Client: The site on this transposase IS30-like HTH domain mixes lysines and arginines with acidic and small nonpolar residues. How can a nanobody satisfy both charge and grease?

The target: MDGYSYLTFNQRRKIEKLYGAGVRVADIAADTGRSVAAIYEELKRGYTGELDGNKRPKYSADVAQTTAQENIRRRGRRAAVR

The starting nanobody: QVQLVESGGGLAQAGGSLRLSCAASGRTSDIDITAWFRQPPGKEREFVAAGFSDDGSTYYADSVKGRFTISRDNAKNTVYLQMNSLKPEDTAVYYCAASDENRRGGGSPFHYWGQGTQVTVSS

Computed backbone of the complex, before any changes:
């Protein structure tokens, strides 16, 4: 994880629109200034459980934002039992 | 609803220029992104360029970077694609498409599509 920024919700909405349009992940990575791997991790955070019209896993910015915040809560609630 | 109409297509020589227009009418205030796609003969439709209305950011396919520019005239509700240094591989039907920021779901984030305008570039 890069140490200089997290994705904003607005950036997630832009990824949602570009990915949903069928833009290749490499082009999204280049245009956002992030690695291809970082974009794939983001797509996993926003996976809705269904396919989009391009037969790719559908990405939702709302889902991704929720997942990111739930990951923060889970880390804070991680069981302290040894 | 929103309706999109493309214009400005036609014949060009390699190295030449064309400007495409995408005029929007109807309930256009909810449009957050307008994009250009193209469908070359015998191939699937592909992304060309996109412009976001909120911050003016733009995105381009690698094959057109430095040659094509997307821009917008808000007073006319029109998005342009300036195409310079045209190549025969730019030959395609060009479509504009728009996304409604208040709509969710569905298979595609682009809810409105124009009819397409043909661009033919000869060598």
């Amino acid at each position: 994880m890069d140490g200089y920024s997290y994705l904003t919700f607005n950036q997630r909405r832009k990824i949602e629109k570009l990915y949903g349009a069928g833009v290749r992940v490499a082009d999204i990575a280049a245009d956002t200034g992030r690695s291809v791997a970082a974009i794939y991790e983001e797509l996993k955070r926003g996976y809705t459980g269904e396919l989009d019209g391009n037969k790719r896993p559908k990405y939702s910015a709302d889902v991704a934002q929720t997942t990111a915040q739930e990951n923060i809560r889970r880390r804070g609630r991680r069981a302290a039992v040894r | 609803q929103v309706q999109l109409v493309e214009s400005g297509g036609g014949l060009a020589q390699a190295g030449g220029s064309l400007r495409l227009s995408c005029a929007a009418s109807g309930r256009t205030s909810d449009i957050d992104i307008t994009a250009w796609f193209r469908q070359p003969p015998g191939k699937e439709r592909e992304f060309v360029a996109a412009g976001f209305s909120d911050d003016g950011s733009t995105y381009y396919a690698d094959s057109v970077k430095g040659r094509f520019t997307i821009s917008r005239d808000n007073a006319k509700n029109t998005v342009y694609l300036q195409m310079n240094s045209l190549k025969p591989e730019d030959t395609a039907v060009y479509y504009c498409a728009a996304s409604d920021e208040n709509r969710r779901g569905g298979g595609s984030p682009f809810h409105y599509w124009g009819q397409g305008t043909q661009v033919t570039v000869s060598s």

Consultant: It begins by pairing binder D32 and D55 with target K17 and K14, and resting phenylalanines on target L18, A21 and V23. All structures here are modeled, so every binding effect is a prediction. Numbering is sequential along each chain, and edits are always in the binder.

Client: Are Y to K at position 59, G to I at 106 and P to T at 109 neutral together?

Consultant: No, they are predicted to be detrimental. Binder Y59 lies against target K14, L18 and D31, and P109 against K17 and G20. The mutant has no reliable placement, and no single edit can be blamed.

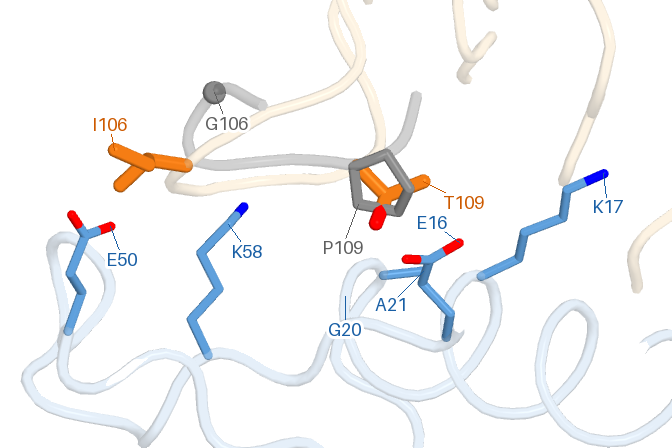
P to T at 109 and G to I at 106 near target K17, G20 and K58, with old side chains gray, new ones orange and target residues blue. Dashes in these pictures mark polar contacts in a single prediction; the text goes by what most predictions agree on, which may be fewer bonds.

Client: Is binding diminished by D to S at position 54?

Consultant: No, predicted binding is enhanced, making this the current lead. The CDR2 aspartate only grazes target N10 and K14, and serine makes no lasting contact. The pose shifts, with binder F52 replacing F47 against target L18, so the benefit may be indirect.

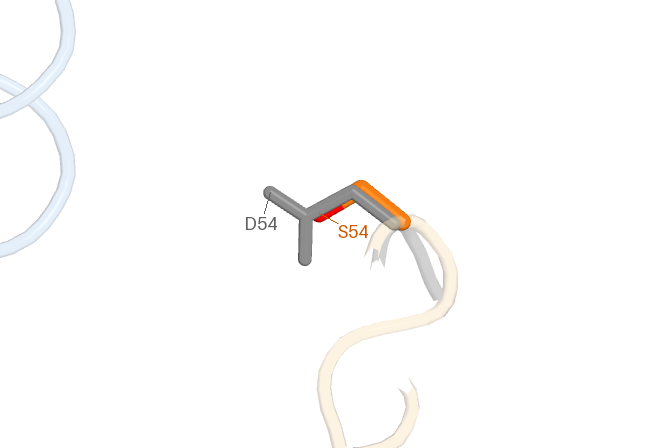
D to S at 54, with the old binder laid onto the new pose and no target residue close enough to draw.

Client: Does R to Y at position 104 gain or lose affinity?

Consultant: It loses predicted affinity. This CDR3 arginine lies against target F9 and R13 and forms a salt bridge with target D62. Tyrosine still reaches R13 and D62 but cannot pair charges, which probably costs it in this pose.

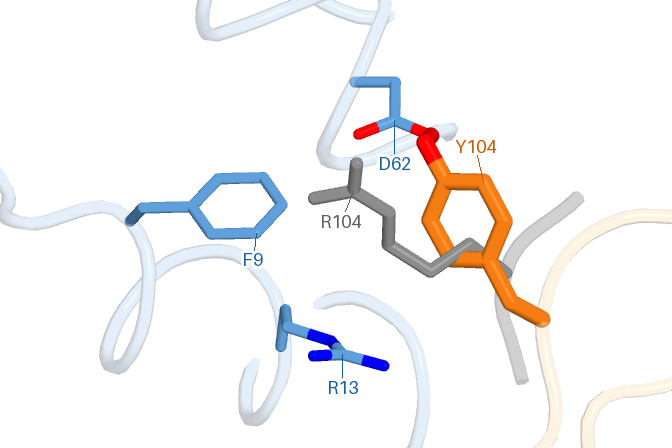
R to Y at 104 beside target F9, R13 and D62.

Client: What do D to Y at position 32, G to E at 105 and P to E at 109 do to affinity?

Consultant: They lower it in the prediction, and the docking becomes uncertain. Binder D32 can no longer salt-bridge target K17, and charges replace a glycine near target D62 and a proline against K17 and G20. Any of these could contribute.

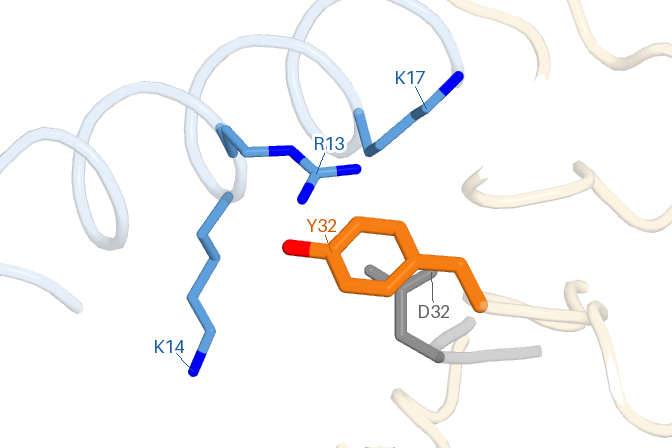
D to Y at 32 beside target R13, K14 and K17.

Client: Does F to M at position 52 favor or disfavor binding?

Consultant: It disfavors modeled binding. The CDR2 ring covers target K14 and L18, whereas methionine holds only K14, plausibly leaving the nonpolar leucine less covered.

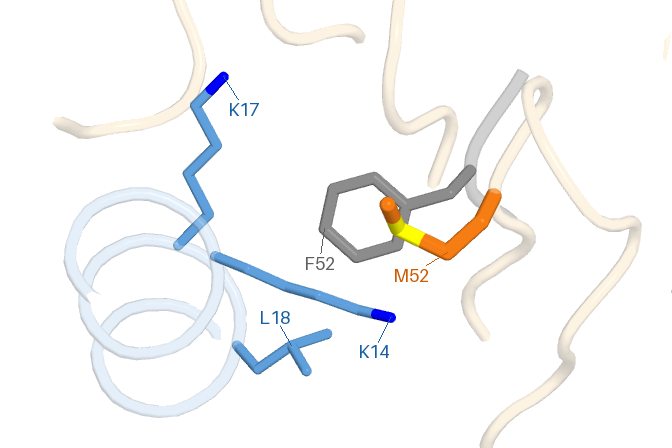
F to M at 52 beside target K14, K17 and L18.

Client: Is it neutral to combine F to Y at position 52, E to W at 101 and P to W at 109?

Consultant: No, the computed effect is detrimental. Binder W101 adds packing on target N10 and R13, but Y52 loses L18 and W109 trades K17 for E16. The added bulk apparently fails to repay those losses.

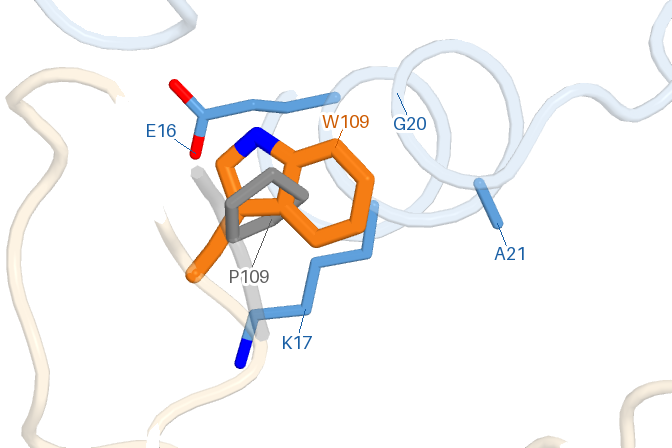
P to W at 109 beside target E16, K17, G20 and A21.

Client: Is binding diminished by I to Y at position 33 with R to H at 104?

Consultant: Yes, sharply, in the prediction, with no trustworthy pose. A larger ring replaces the CDR1 isoleucine against target K17, and mostly neutral histidine is a poor substitute in the salt bridge to target D62. Their effects can't be separated.

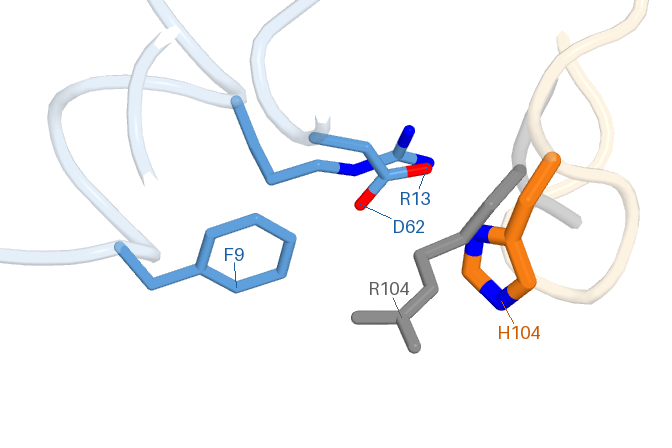
R to H at 104 beside target F9, R13 and D62.

Client: Does R to K at position 104 gain or lose affinity?

Consultant: Predicted affinity falls. Lysine keeps the charge but only skims target R13 and D62, losing the salt bridge and the F9 contact. Charge alone seems insufficient without arginine's reach and flat tip.

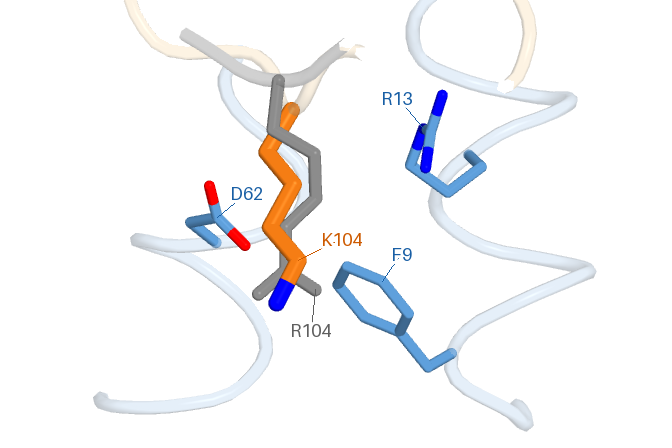
R to K at 104 beside target F9, R13 and D62.

Client: What do D to E at position 32 and F to L at 110 do to affinity?

Consultant: They are expected to lower it greatly, and no dependable complex emerges. The acid paired with target K17 lengthens, and the ring on target A21 goes. Both edits look conservative, so exact shape may matter for at least one.

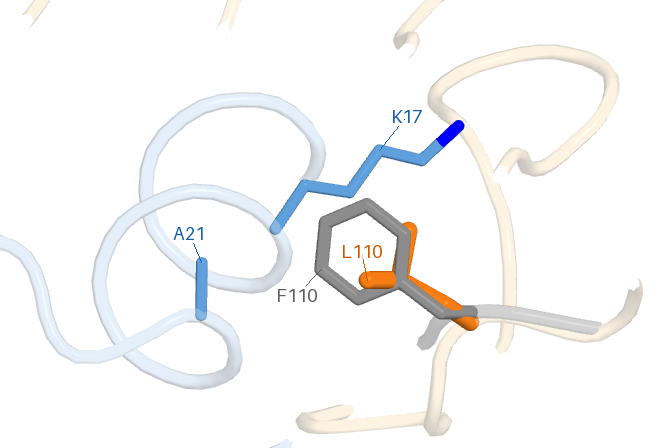
F to L at 110 near target K17 and A21, with the mutant laid onto the earlier pose.

Client: Do D to W at position 32, S to D at 57 and P to Y at 109 favor binding?

Consultant: They strongly disfavor predicted binding. The originals supply a salt bridge to target K17, a hydrogen bond to K14 and packing against K17 and G20. The mutant can't be placed convincingly, so the cause stays open.

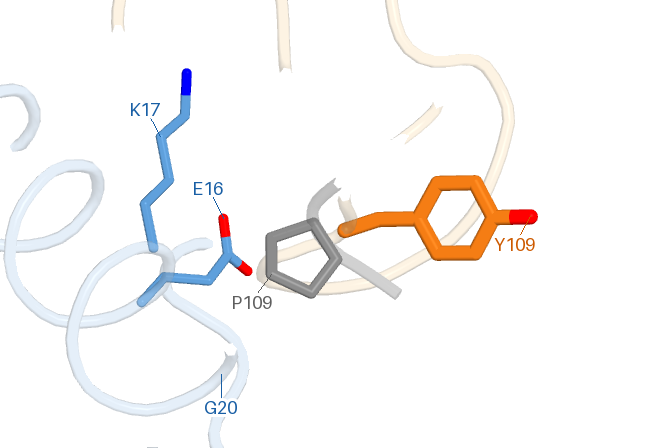
P to Y at 109 near target E16, K17 and G20, with the mutant laid onto the earlier pose.

Client: Is I to K at position 33 neutral?

Consultant: No, it is predicted to be highly detrimental, leaving the pose unresolved. Isoleucine rests against target K17, so lysine likely puts a repelling charge where nonpolar contact is needed.

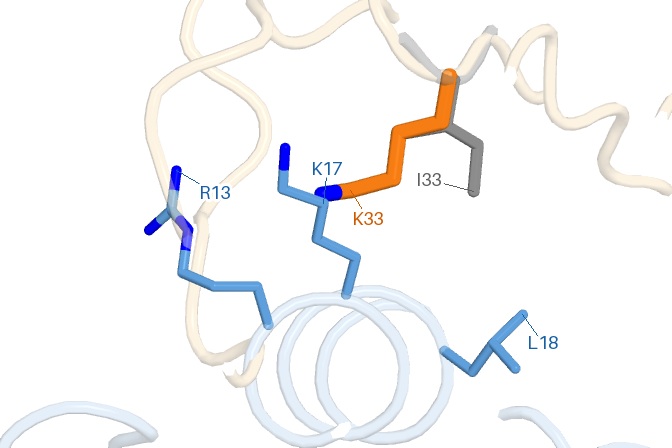
I to K at 33 near target R13, K17 and L18, with the mutant laid onto the earlier pose.

Client: Is binding diminished by I to M at position 33 with G to P at 106?

Consultant: No, modeled binding improves, and both edits join the current lead. Flexible, nonpolar M33 keeps target K17 and adds A21. In CDR3, proline exchanges glycine's backbone hydrogen bond to target K58 for packing against T48, K58 and S60. Binder D100 and G105 also gain backbone bonds to target K17 and E16. Either edit could be responsible.

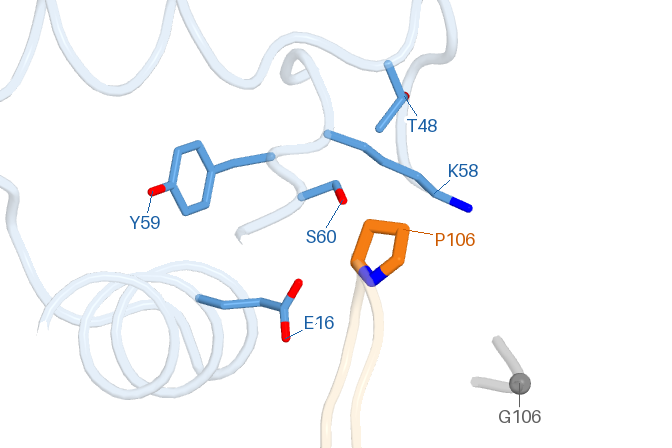
G to P at 106 near target T48, K58 and S60, with the old binder laid onto the new pose.

Client: Does R to Q at position 104 with F to L at 110 gain or lose affinity?

Consultant: It loses a great deal of predicted affinity. Glutamine still meets target R13, without arginine's like charge, and leucine still meets A21. However, binder S99, D100 and G105 lose hydrogen bonds to target K17 and E16, suggesting that CDR3 seats less well.

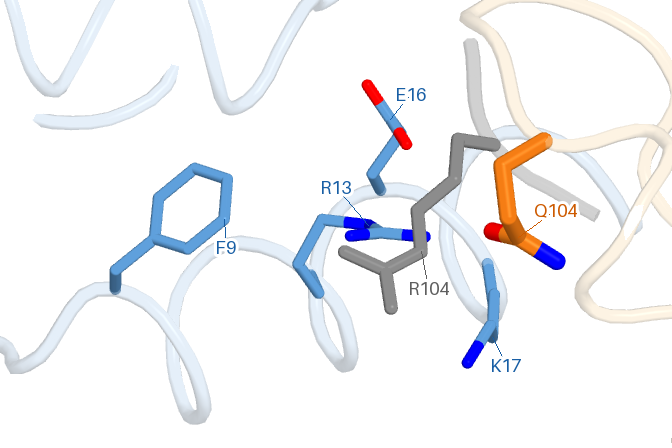
R to Q at 104 beside target F9, R13, E16 and K17.

Client: What do S to G at position 57, E to R at 101 and R to Y at 104 do to affinity?

Consultant: They raise computed affinity, and all enter the current lead. Binder G57 gives up faint contacts with target K14 and D31, and R101, like the glutamate, only brushes K17. Y104 lies against target R13 and K17, removing a like-charge pairing with R13. Unlike before, the arginine it replaces has no salt bridge to lose, which may explain the different outcome, though the companion edits could too.

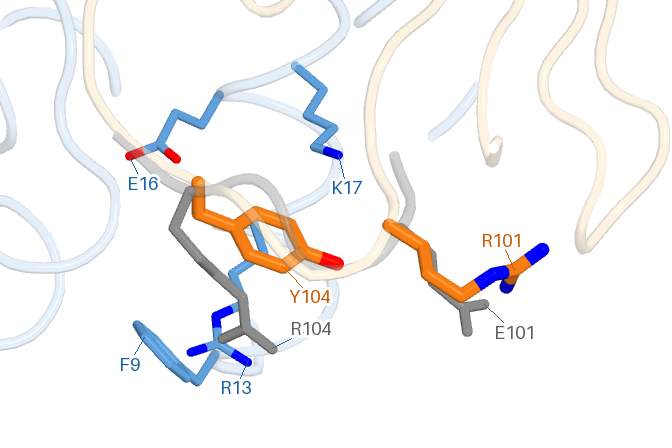
R to Y at 104 and E to R at 101 near target F9, R13, E16 and K17.

Client: On this lead, does F to M at position 52 favor or disfavor binding?

Consultant: Neither, as predicted binding stays about level, so F52 remains. Phenylalanine now covers target K14 and K17, and methionine covers K14 and L18. This looks like an even trade, where the earlier one was simply a loss.

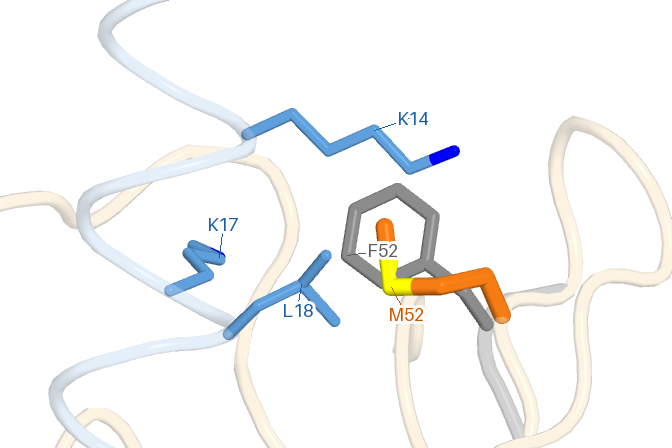
F to M at 52 beside target K14, K17 and L18.

Client: Is G to S at position 105 neutral?

Consultant: No, it is predicted to be detrimental. Glycine's backbone hydrogen-bonds to target E16, whereas serine hardly reaches it. The loop may need glycine's flexibility to make that bond.

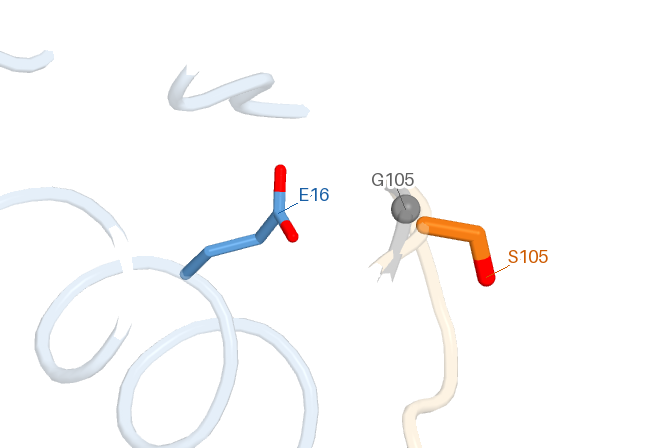
G to S at 105 beside target E16.

Client: Which design is best overall?

Consultant: The current lead, with M33, S54, G57, R101, Y104 and P106. It is predicted to bind far better than the start, with a confidently modeled interface.

Its sequence: QVQLVESGGGLAQAGGSLRLSCAASGRTSDIDMTAWFRQPPGKEREFVAAGFSSDGGTYYADSVKGRFTISRDNAKNTVYLQMNSLKPEDTAVYYCAASDRNRYGPGSPFHYWGQGTQVTVSS

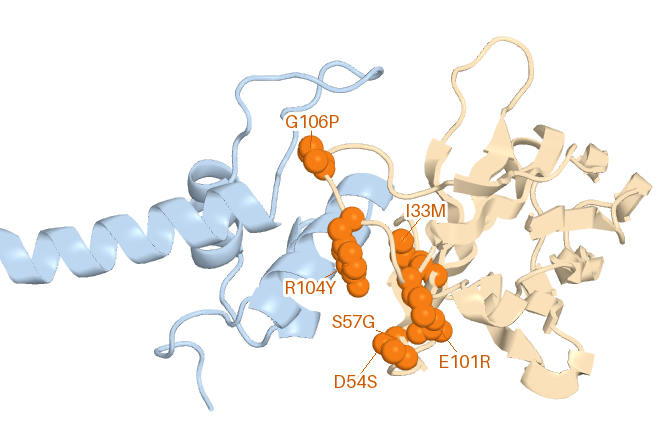
The whole final complex, with the target pale blue, the binder pale orange and side chains that differ from the start as orange spheres.

Client: So what does this target want from a binder?

Consultant: The predictions favor surrounding target K17 with an acid at binder 32, uncharged packing from M33, F52, Y104 and P109, and hydrogen bonds from CDR3. Binder F47, Y59 and F110 cover the nonpolar patch of target L18, A21 and V23, while P106 fits against T48, K58 and S60. Binder D55, D62 and K65 pair with target K14, R24 and D27.

They argue against lysine at binder 33 and for keeping glycine at 105. Replacing D32, P109 or F110 always comes with weaker predicted binding, though only ever alongside other edits. At 52 and 104, the favored side chain seems to depend on the rest of the design, so judge each against its present neighbors.